Substitutions in a minibinder against a Brassica transposase-associated domain-containing protein

The target is a transposase-associated domain-containing protein from Brassica.

Target sequence: MSSGVYYRSWMDKPHLDPNTNLLTEEYVQGIGKFMRLVQQQPDAKSGMLRCPCSTCNNNKVIKEFDVWTHLYMKGFSRNYKVWYLHGEISF

Starting binder sequence: DEEDELREEIREILEGFRRGAEEDGNDELLRIFERRSMDELVEEFFRLVMRNAKGRSIREYAEAGKLSELLTEGRTDFLISVQRELRELIASQ

In silico complex, binder last:
Amino acid sequence: MSSGVYYRSWMDKPHLDPNTNLLTEEYVQGIGKFMRLVQQQPDAKSGMLRCPCSTCNNNKVIKEFDVWTHLYMKGFSRNYKVWYLHGEISF
Amino acid sequence: DEEDELREEIREILEGFRRGAEEDGNDELLRIFERRSMDELVEEFFRLVMRNAKGRSIREYAEAGKLSELLTEGRTDFLISVQRELRELIASQ
Repeated sequence: MSSGVYYRSWMDKPHLDPNTNLLTEEYVQGIGKFMRLVQQQPDAKSGMLRCPCSTCNNNKVIKEFDVWTHLYMKGFSRNYKVWYLHGEISF
Repeated sequence: DEEDELREEIREILEGFRRGAEEDGNDELLRIFERRSMDELVEEFFRLVMRNAKGRSIREYAEAGKLSELLTEGRTDFLISVQRELRELIASQ
């Protein structure tokens, strides 16, 4: 059982707090964790990656720094808690 | 110089971030751009990047192929700082 994937409870919540329209610190740190995973992959040198935000839904390849903005504004796709399209191996 | 080039990259990042917030209509986030000049935001972001560099130079990170990782750490800290400032503003109202 992968504890890291199982405990990504921050991804189950709305990415913006409805009272403040701001992200939690845990969500911001979660985006950072995703970006670190991507930066360790063999194809990281391209500067392009598949965007997992709720609008792109892993269907668009865009510039890495634009993915950061998308994730901040739109949040991750709802069903994408194991980042298998970005090289994460669960187990 | 290398520091000035990094500041220009940070400015481009912040301008893209501002445009994204405008497109989404996130008025709470946009308030940071009303409270602080872009120059102030660039310097704070830059300061946090250099804090994460822990005395190593930008050239050292670039030559190691790790500049993107350094920027990711600094951006994470910067956005947390922005979120805290905006939360304090909201709480004061």

Every structure and every effect on binding described here is predicted by computation rather than measured.

The first trial makes Leu79Ala in helix 5 of the starting binder, where the leucine rests against target Trp68 and Tyr72. If the binder undergoes this substitution, its complex with the target is predicted to form far less readily. The variant has no reliable bound structure, but a likely explanation is that alanine is too short to cover the two aromatic rings. The starting design remains the parent, meaning the best design so far and the basis of the next trial.

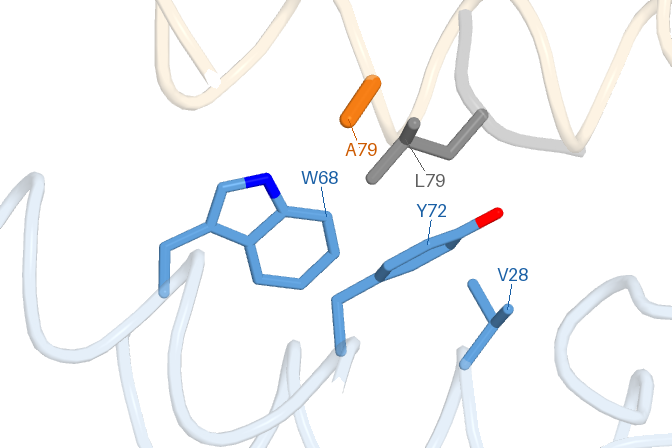
Binder Leu79Ala beside target Val28, Trp68 and Tyr72, with the old side chain in gray, the new one in orange and target residues in blue. These views use one predicted model apiece and draw its polar contacts as dashes; the discussion ignores those that don't recur across predictions.

The second trial combines Ala62Arg/Thr72Asn. Binder Ala62, in helix 4, has no consistent contact with the target, while Thr72, in helix 5, hydrogen-bonds to target Gln39. The computed verdict on the pair is improved binding. Asn72 lies against target Gln39 and hydrogen-bonds to target Trp68 and the Gly32 backbone. Meanwhile, binder Ser68 loses its side-chain bonds to target Gln39 and Glu64, and binder Glu69 loses contact with that glutamine. Arg62 makes no lasting contact, so the new amide is the more plausible contributor, but the trial does not separate the two. Both are carried forward.

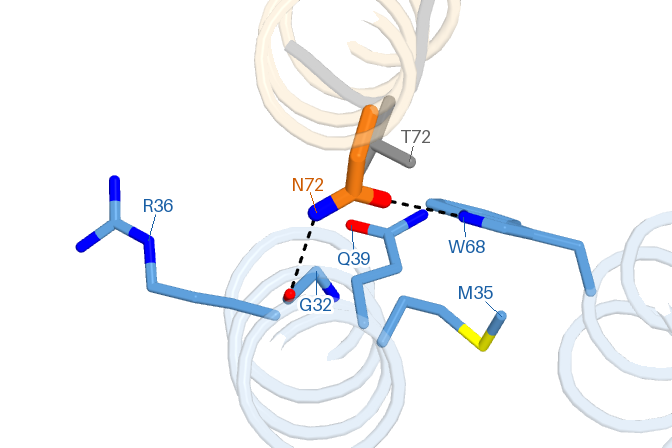
Binder Thr72Asn with target Gly32, Met35, Arg36, Gln39 and Trp68.

The third trial, Ser68Ala, changes a helix 5 residue that now bonds to target Gln39 only through its backbone. Judged against the parent, the substitution confers improved predicted binding. Ala68 keeps the backbone bond and also packs against the glutamine, although some other contacts lapse, including the bond from binder Asn72 to target Trp68. Alanine may help by favoring the helix and removing a hydroxyl that has no partner on the target. This variant becomes the parent.

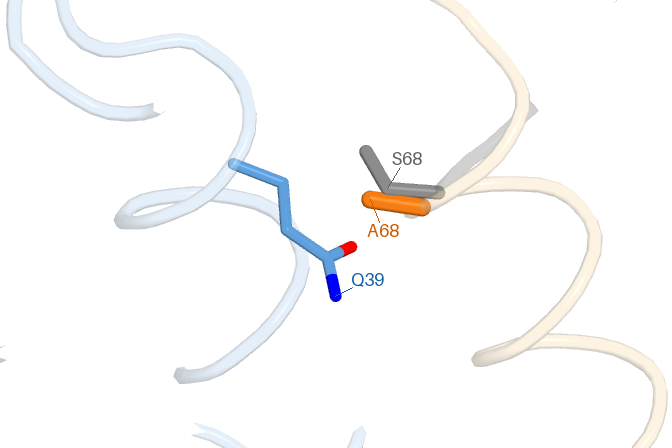
Binder Ser68Ala with target Gln39.

The fourth trial is Ala21Ile/Arg87Asn. Binder Ala21, in helix 1, touches target Met73, and binder Arg87, in helix 5, hydrogen-bonds to the backbone of target Leu23. Next to the parent, the variant is predicted to bind worse. Ile21 still meets the methionine, but Asn87 loses the backbone bond and only grazes target Thr20 and Leu22. The cost could come from asparagine's shorter reach, isoleucine's branched bulk or both. Neither substitution is kept.

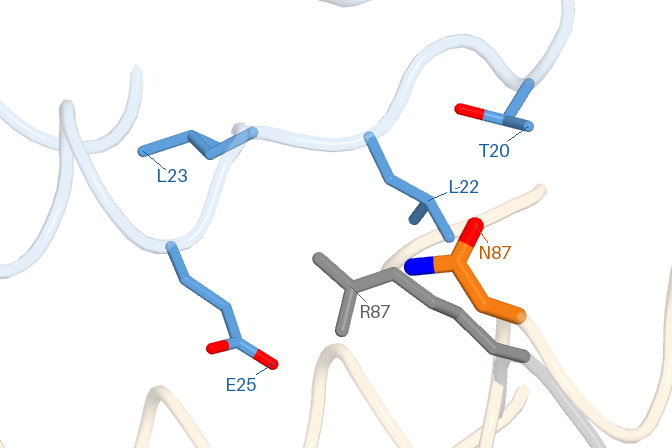
Binder Arg87Asn with target Thr20, Leu22, Leu23 and Glu25.

The fifth trial, Gly20Ser, adds a side chain where helix 1 brushes target Thr69 and Met73. Should the binder carry it, its affinity is expected to fall. Ser20 makes firmer contact with the methionine, but may place its hydroxyl against a nonpolar surface that cannot replace bonds to water. The parent keeps glycine.

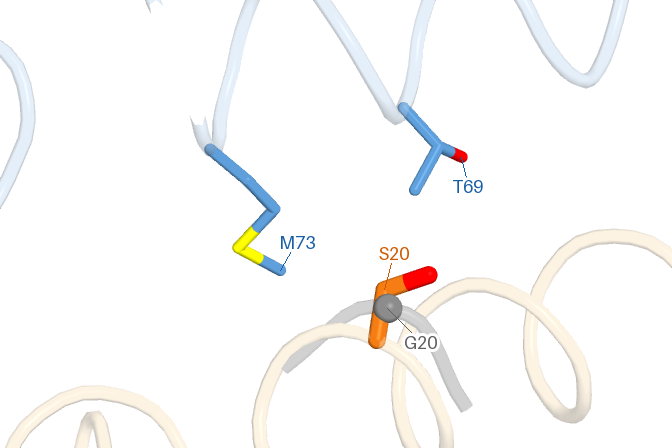
Binder Gly20Ser with target Thr69 and Met73.

The sixth trial, Asn26Leu, alters a binder loop residue that hydrogen-bonds to both the backbone and the side chain of target Asn21. The variant is predicted to bind far less strongly. Its placement on the target is uncertain, and the likely cause is that a hydrocarbon side chain cannot supply the amide's hydrogen bonds. Binder Asn26 stays.

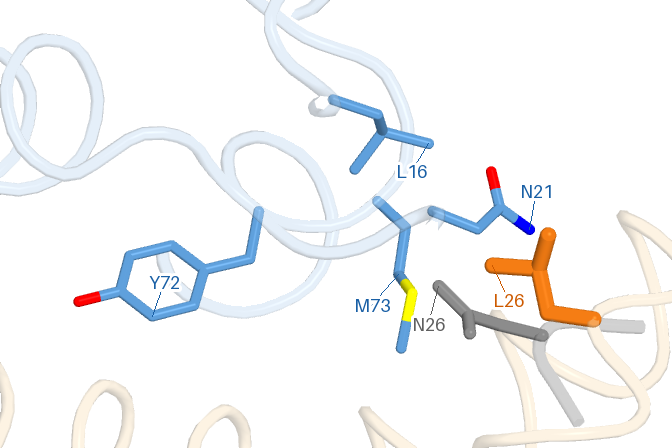
Binder Asn26Leu with target Leu16, Asn21, Tyr72 and Met73.

The seventh trial, Ala21Ser, returns to the helix 1 alanine that touches target Met73. If the binder takes this substitution, the complex is expected to form much less readily. No dependable binding arrangement emerges. Because serine is only a little larger, its polarity is the more likely problem beside the methionine. Alanine is retained.

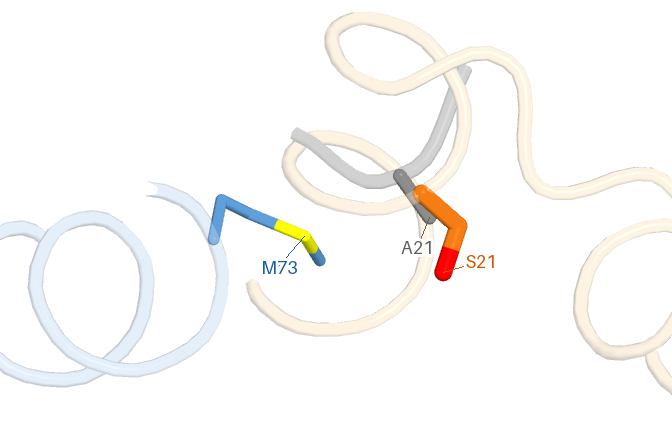
Binder Ala21Ser, overlaid on the parent's bound position, with target Met73.

The eighth trial, Asn26Tyr, puts an aromatic ring in place of the loop amide that bonds to target Asn21. The predicted verdict is greatly reduced binding. Tyr26 hydrogen-bonds to the backbones of target Asn21 and Leu23 and lies against target Tyr72 and Met73. However, the bond to the target Asn21 side chain is gone, and binder Phe17 loses contact with target Thr69. Together with the leucine result, this suggests that the site needs a compact amide more than it needs extra packing. The parent is unchanged.

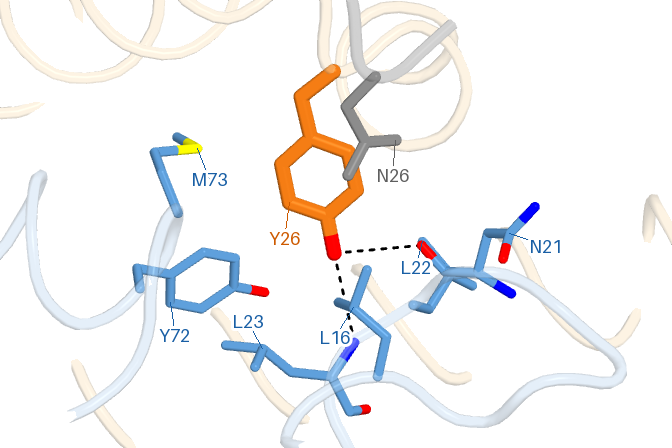
Binder Asn26Tyr with target Asn21, Leu23, Tyr72, Met73 and their neighbors.

The ninth trial, Phe17Glu, replaces a helix 1 ring that sits against target Trp68, Thr69, Tyr72 and Met73. Judged against the parent, it confers sharply diminished predicted binding. The variant cannot be placed reliably, presumably because a carboxylate is costly to bury against this largely nonpolar patch. Phenylalanine is kept.

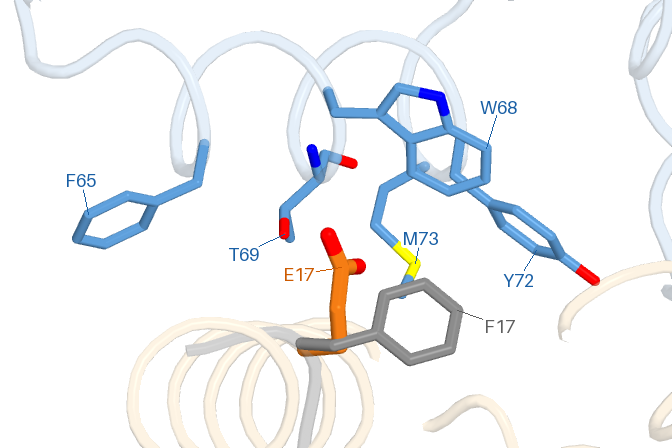
Binder Phe17Glu, overlaid on the parent's bound position, with target residues including Trp68, Thr69, Tyr72 and Met73.

The tenth trial, Arg75Phe, changes a helix 5 arginine that leans on target Trp68. Next to the parent, the variant is modelled as binding better. Phe75 contacts both target Trp68 and Phe65, binder Leu71 also reaches target Phe65, and binder Asn72 regains its bond to the tryptophan. An uncharged ring probably suits this aromatic surface better than a flexible, charged chain. The variant becomes the parent.

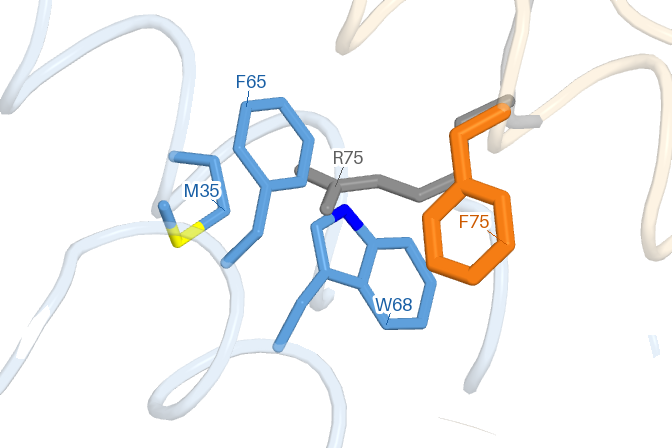
Binder Arg75Phe with target Met35, Phe65 and Trp68.

The eleventh trial, Ile80Arg, alters a helix 5 residue in contact with target Val28 and Gln29. Should the binder carry it, its predicted affinity will hold roughly steady. Arg80 still touches the valine and forms a salt bridge with target Glu25, but binder Arg84 loses its own bridge to that glutamate. One ion pair appears simply to replace another, and the substitution is not adopted.

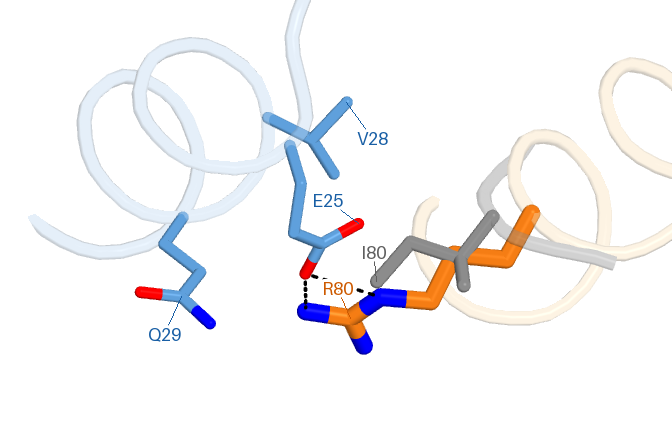
Binder Ile80Arg with target Glu25, Val28 and Gln29.

The twelfth trial, Phe17Ile, exchanges the ring that now covers target Thr69, Tyr72 and Met73 for a branched aliphatic side chain. The variant is expected to bind much less strongly. Ile17 only skims the threonine, and binder Phe75 loses contact with target Phe65. New salt bridges from helix 5 to target Glu25 and Arg36 do not compensate. Hydrophobicity alone seems insufficient without the ring's reach and flat face, and the parent keeps Phe17.

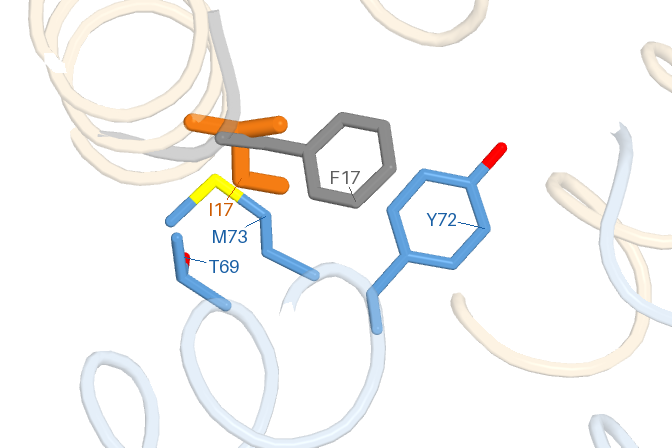
Binder Phe17Ile with target Thr69, Tyr72 and Met73.

The thirteenth trial, Phe17Lys, puts a long, positively charged side chain at the same contact with target Thr69, Tyr72 and Met73. If the binder undergoes this change, the complex is predicted to form far less readily. No trustworthy bound structure results. Glutamate, isoleucine and lysine all lack the ring, which is the likely common cause, and burying a charge may add to the cost. The parent stands.

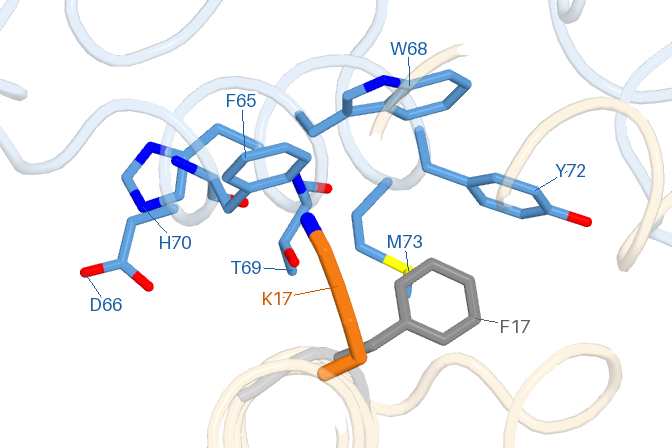
Binder Phe17Lys, overlaid on the parent's bound position, with target residues including Thr69, Tyr72 and Met73.

The fourteenth trial, Asp24Arg, reverses the charge of a helix 1 residue that touches target Met73 and forms a salt bridge with target Lys74. The computed verdict is essentially unchanged binding. Arg24 keeps the methionine contact without the bridge, suggesting that this ion pair contributes little, perhaps because water competes for it. Aspartate stays.

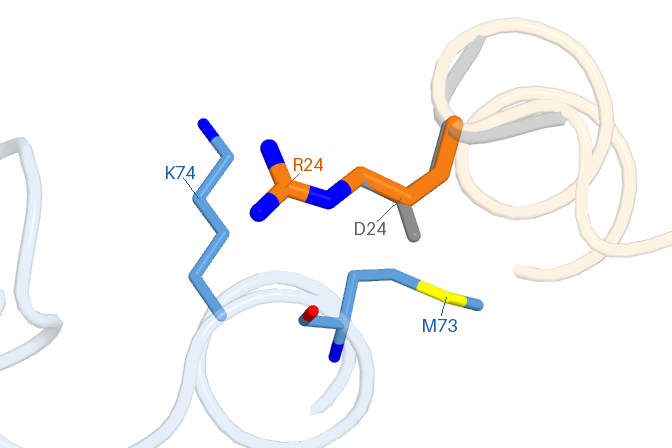
Binder Asp24Arg with target Met73 and Lys74.

The fifteenth trial, Asp24Glu, lengthens the same acidic side chain beside target Met73 and Lys74. Judged against the parent, it confers no appreciable change in predicted binding. Glu24 preserves both the packing and the bridge, with some reshuffling of contacts along helix 5. The position appears tolerant of both length and charge, and the substitution is not carried forward.

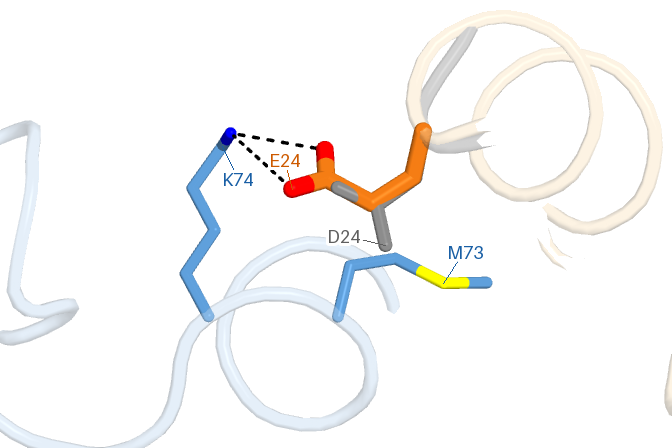
Binder Asp24Glu with target Met73 and Lys74.

The sixteenth trial, Asn72Asp, changes the helix 5 amide that lies against target Met35 and Gln39 and bonds to target Trp68 and the Gly32 backbone. Next to the parent, the variant is predicted to bind about equally well. Asp72 keeps the methionine and tryptophan contacts and trades the glycine bond for one to target Gln39. It also sits near the like charge of target Glu64, and binder Ala68 loses its hold on the glutamine. The gains and losses may cancel, and the parent keeps Asn72.

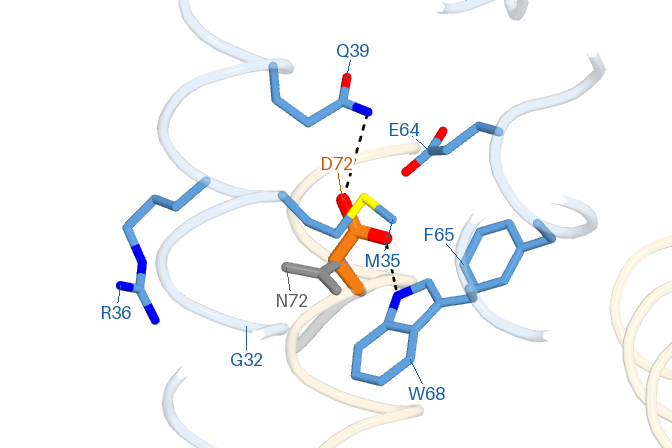
Binder Asn72Asp with target residues including Gly32, Met35, Gln39, Glu64 and Trp68.

The best design overall is the one from the tenth trial. It carries Ala62Arg/Ser68Ala/Thr72Asn/Arg75Phe and is predicted to bind far better than the starting design, with a confidently modelled interface.

Final binder sequence: DEEDELREEIREILEGFRRGAEEDGNDELLRIFERRSMDELVEEFFRLVMRNAKGRSIREYREAGKLAELLNEGFTDFLISVQRELRELIASQ

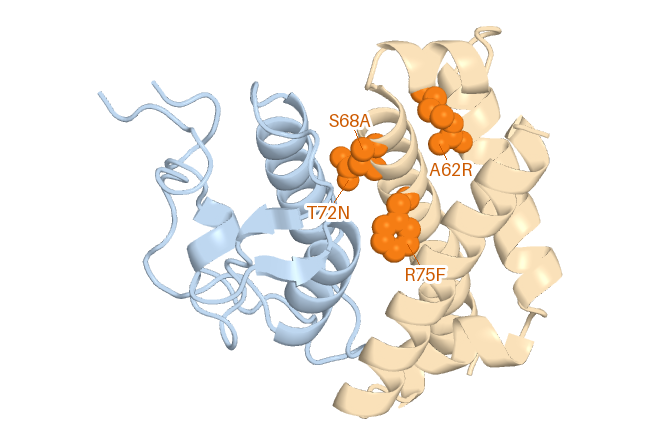
The final complex, with the target in pale blue, the binder in pale orange and side chains that differ from the start as orange spheres.

The predictions favor a binder that covers target Phe65, Trp68, Tyr72 and Met73 with well-fitted nonpolar side chains: phenylalanine at binder positions 17 and 75, leucine at 79, and the small glycine and alanine at 20 and 21. Around this core, they favor binder Asn26 paired with target Asn21, alanine at binder position 68, and asparagine or aspartate at 72, although these last two are tested only alongside binder Arg62. Binder positions 24 and 80 tolerate the charged replacements tried, without benefit.

The predictions argue against removing the ring at binder position 17, shortening 79, adding a hydroxyl at 20 or 21, or replacing the amide at 26 with a bulkier, more hydrophobic group. Ala21Ile/Arg87Asn is also disfavored as a pair. Extra contacts and salt bridges appear to count for less than matching the shape and polarity of each site.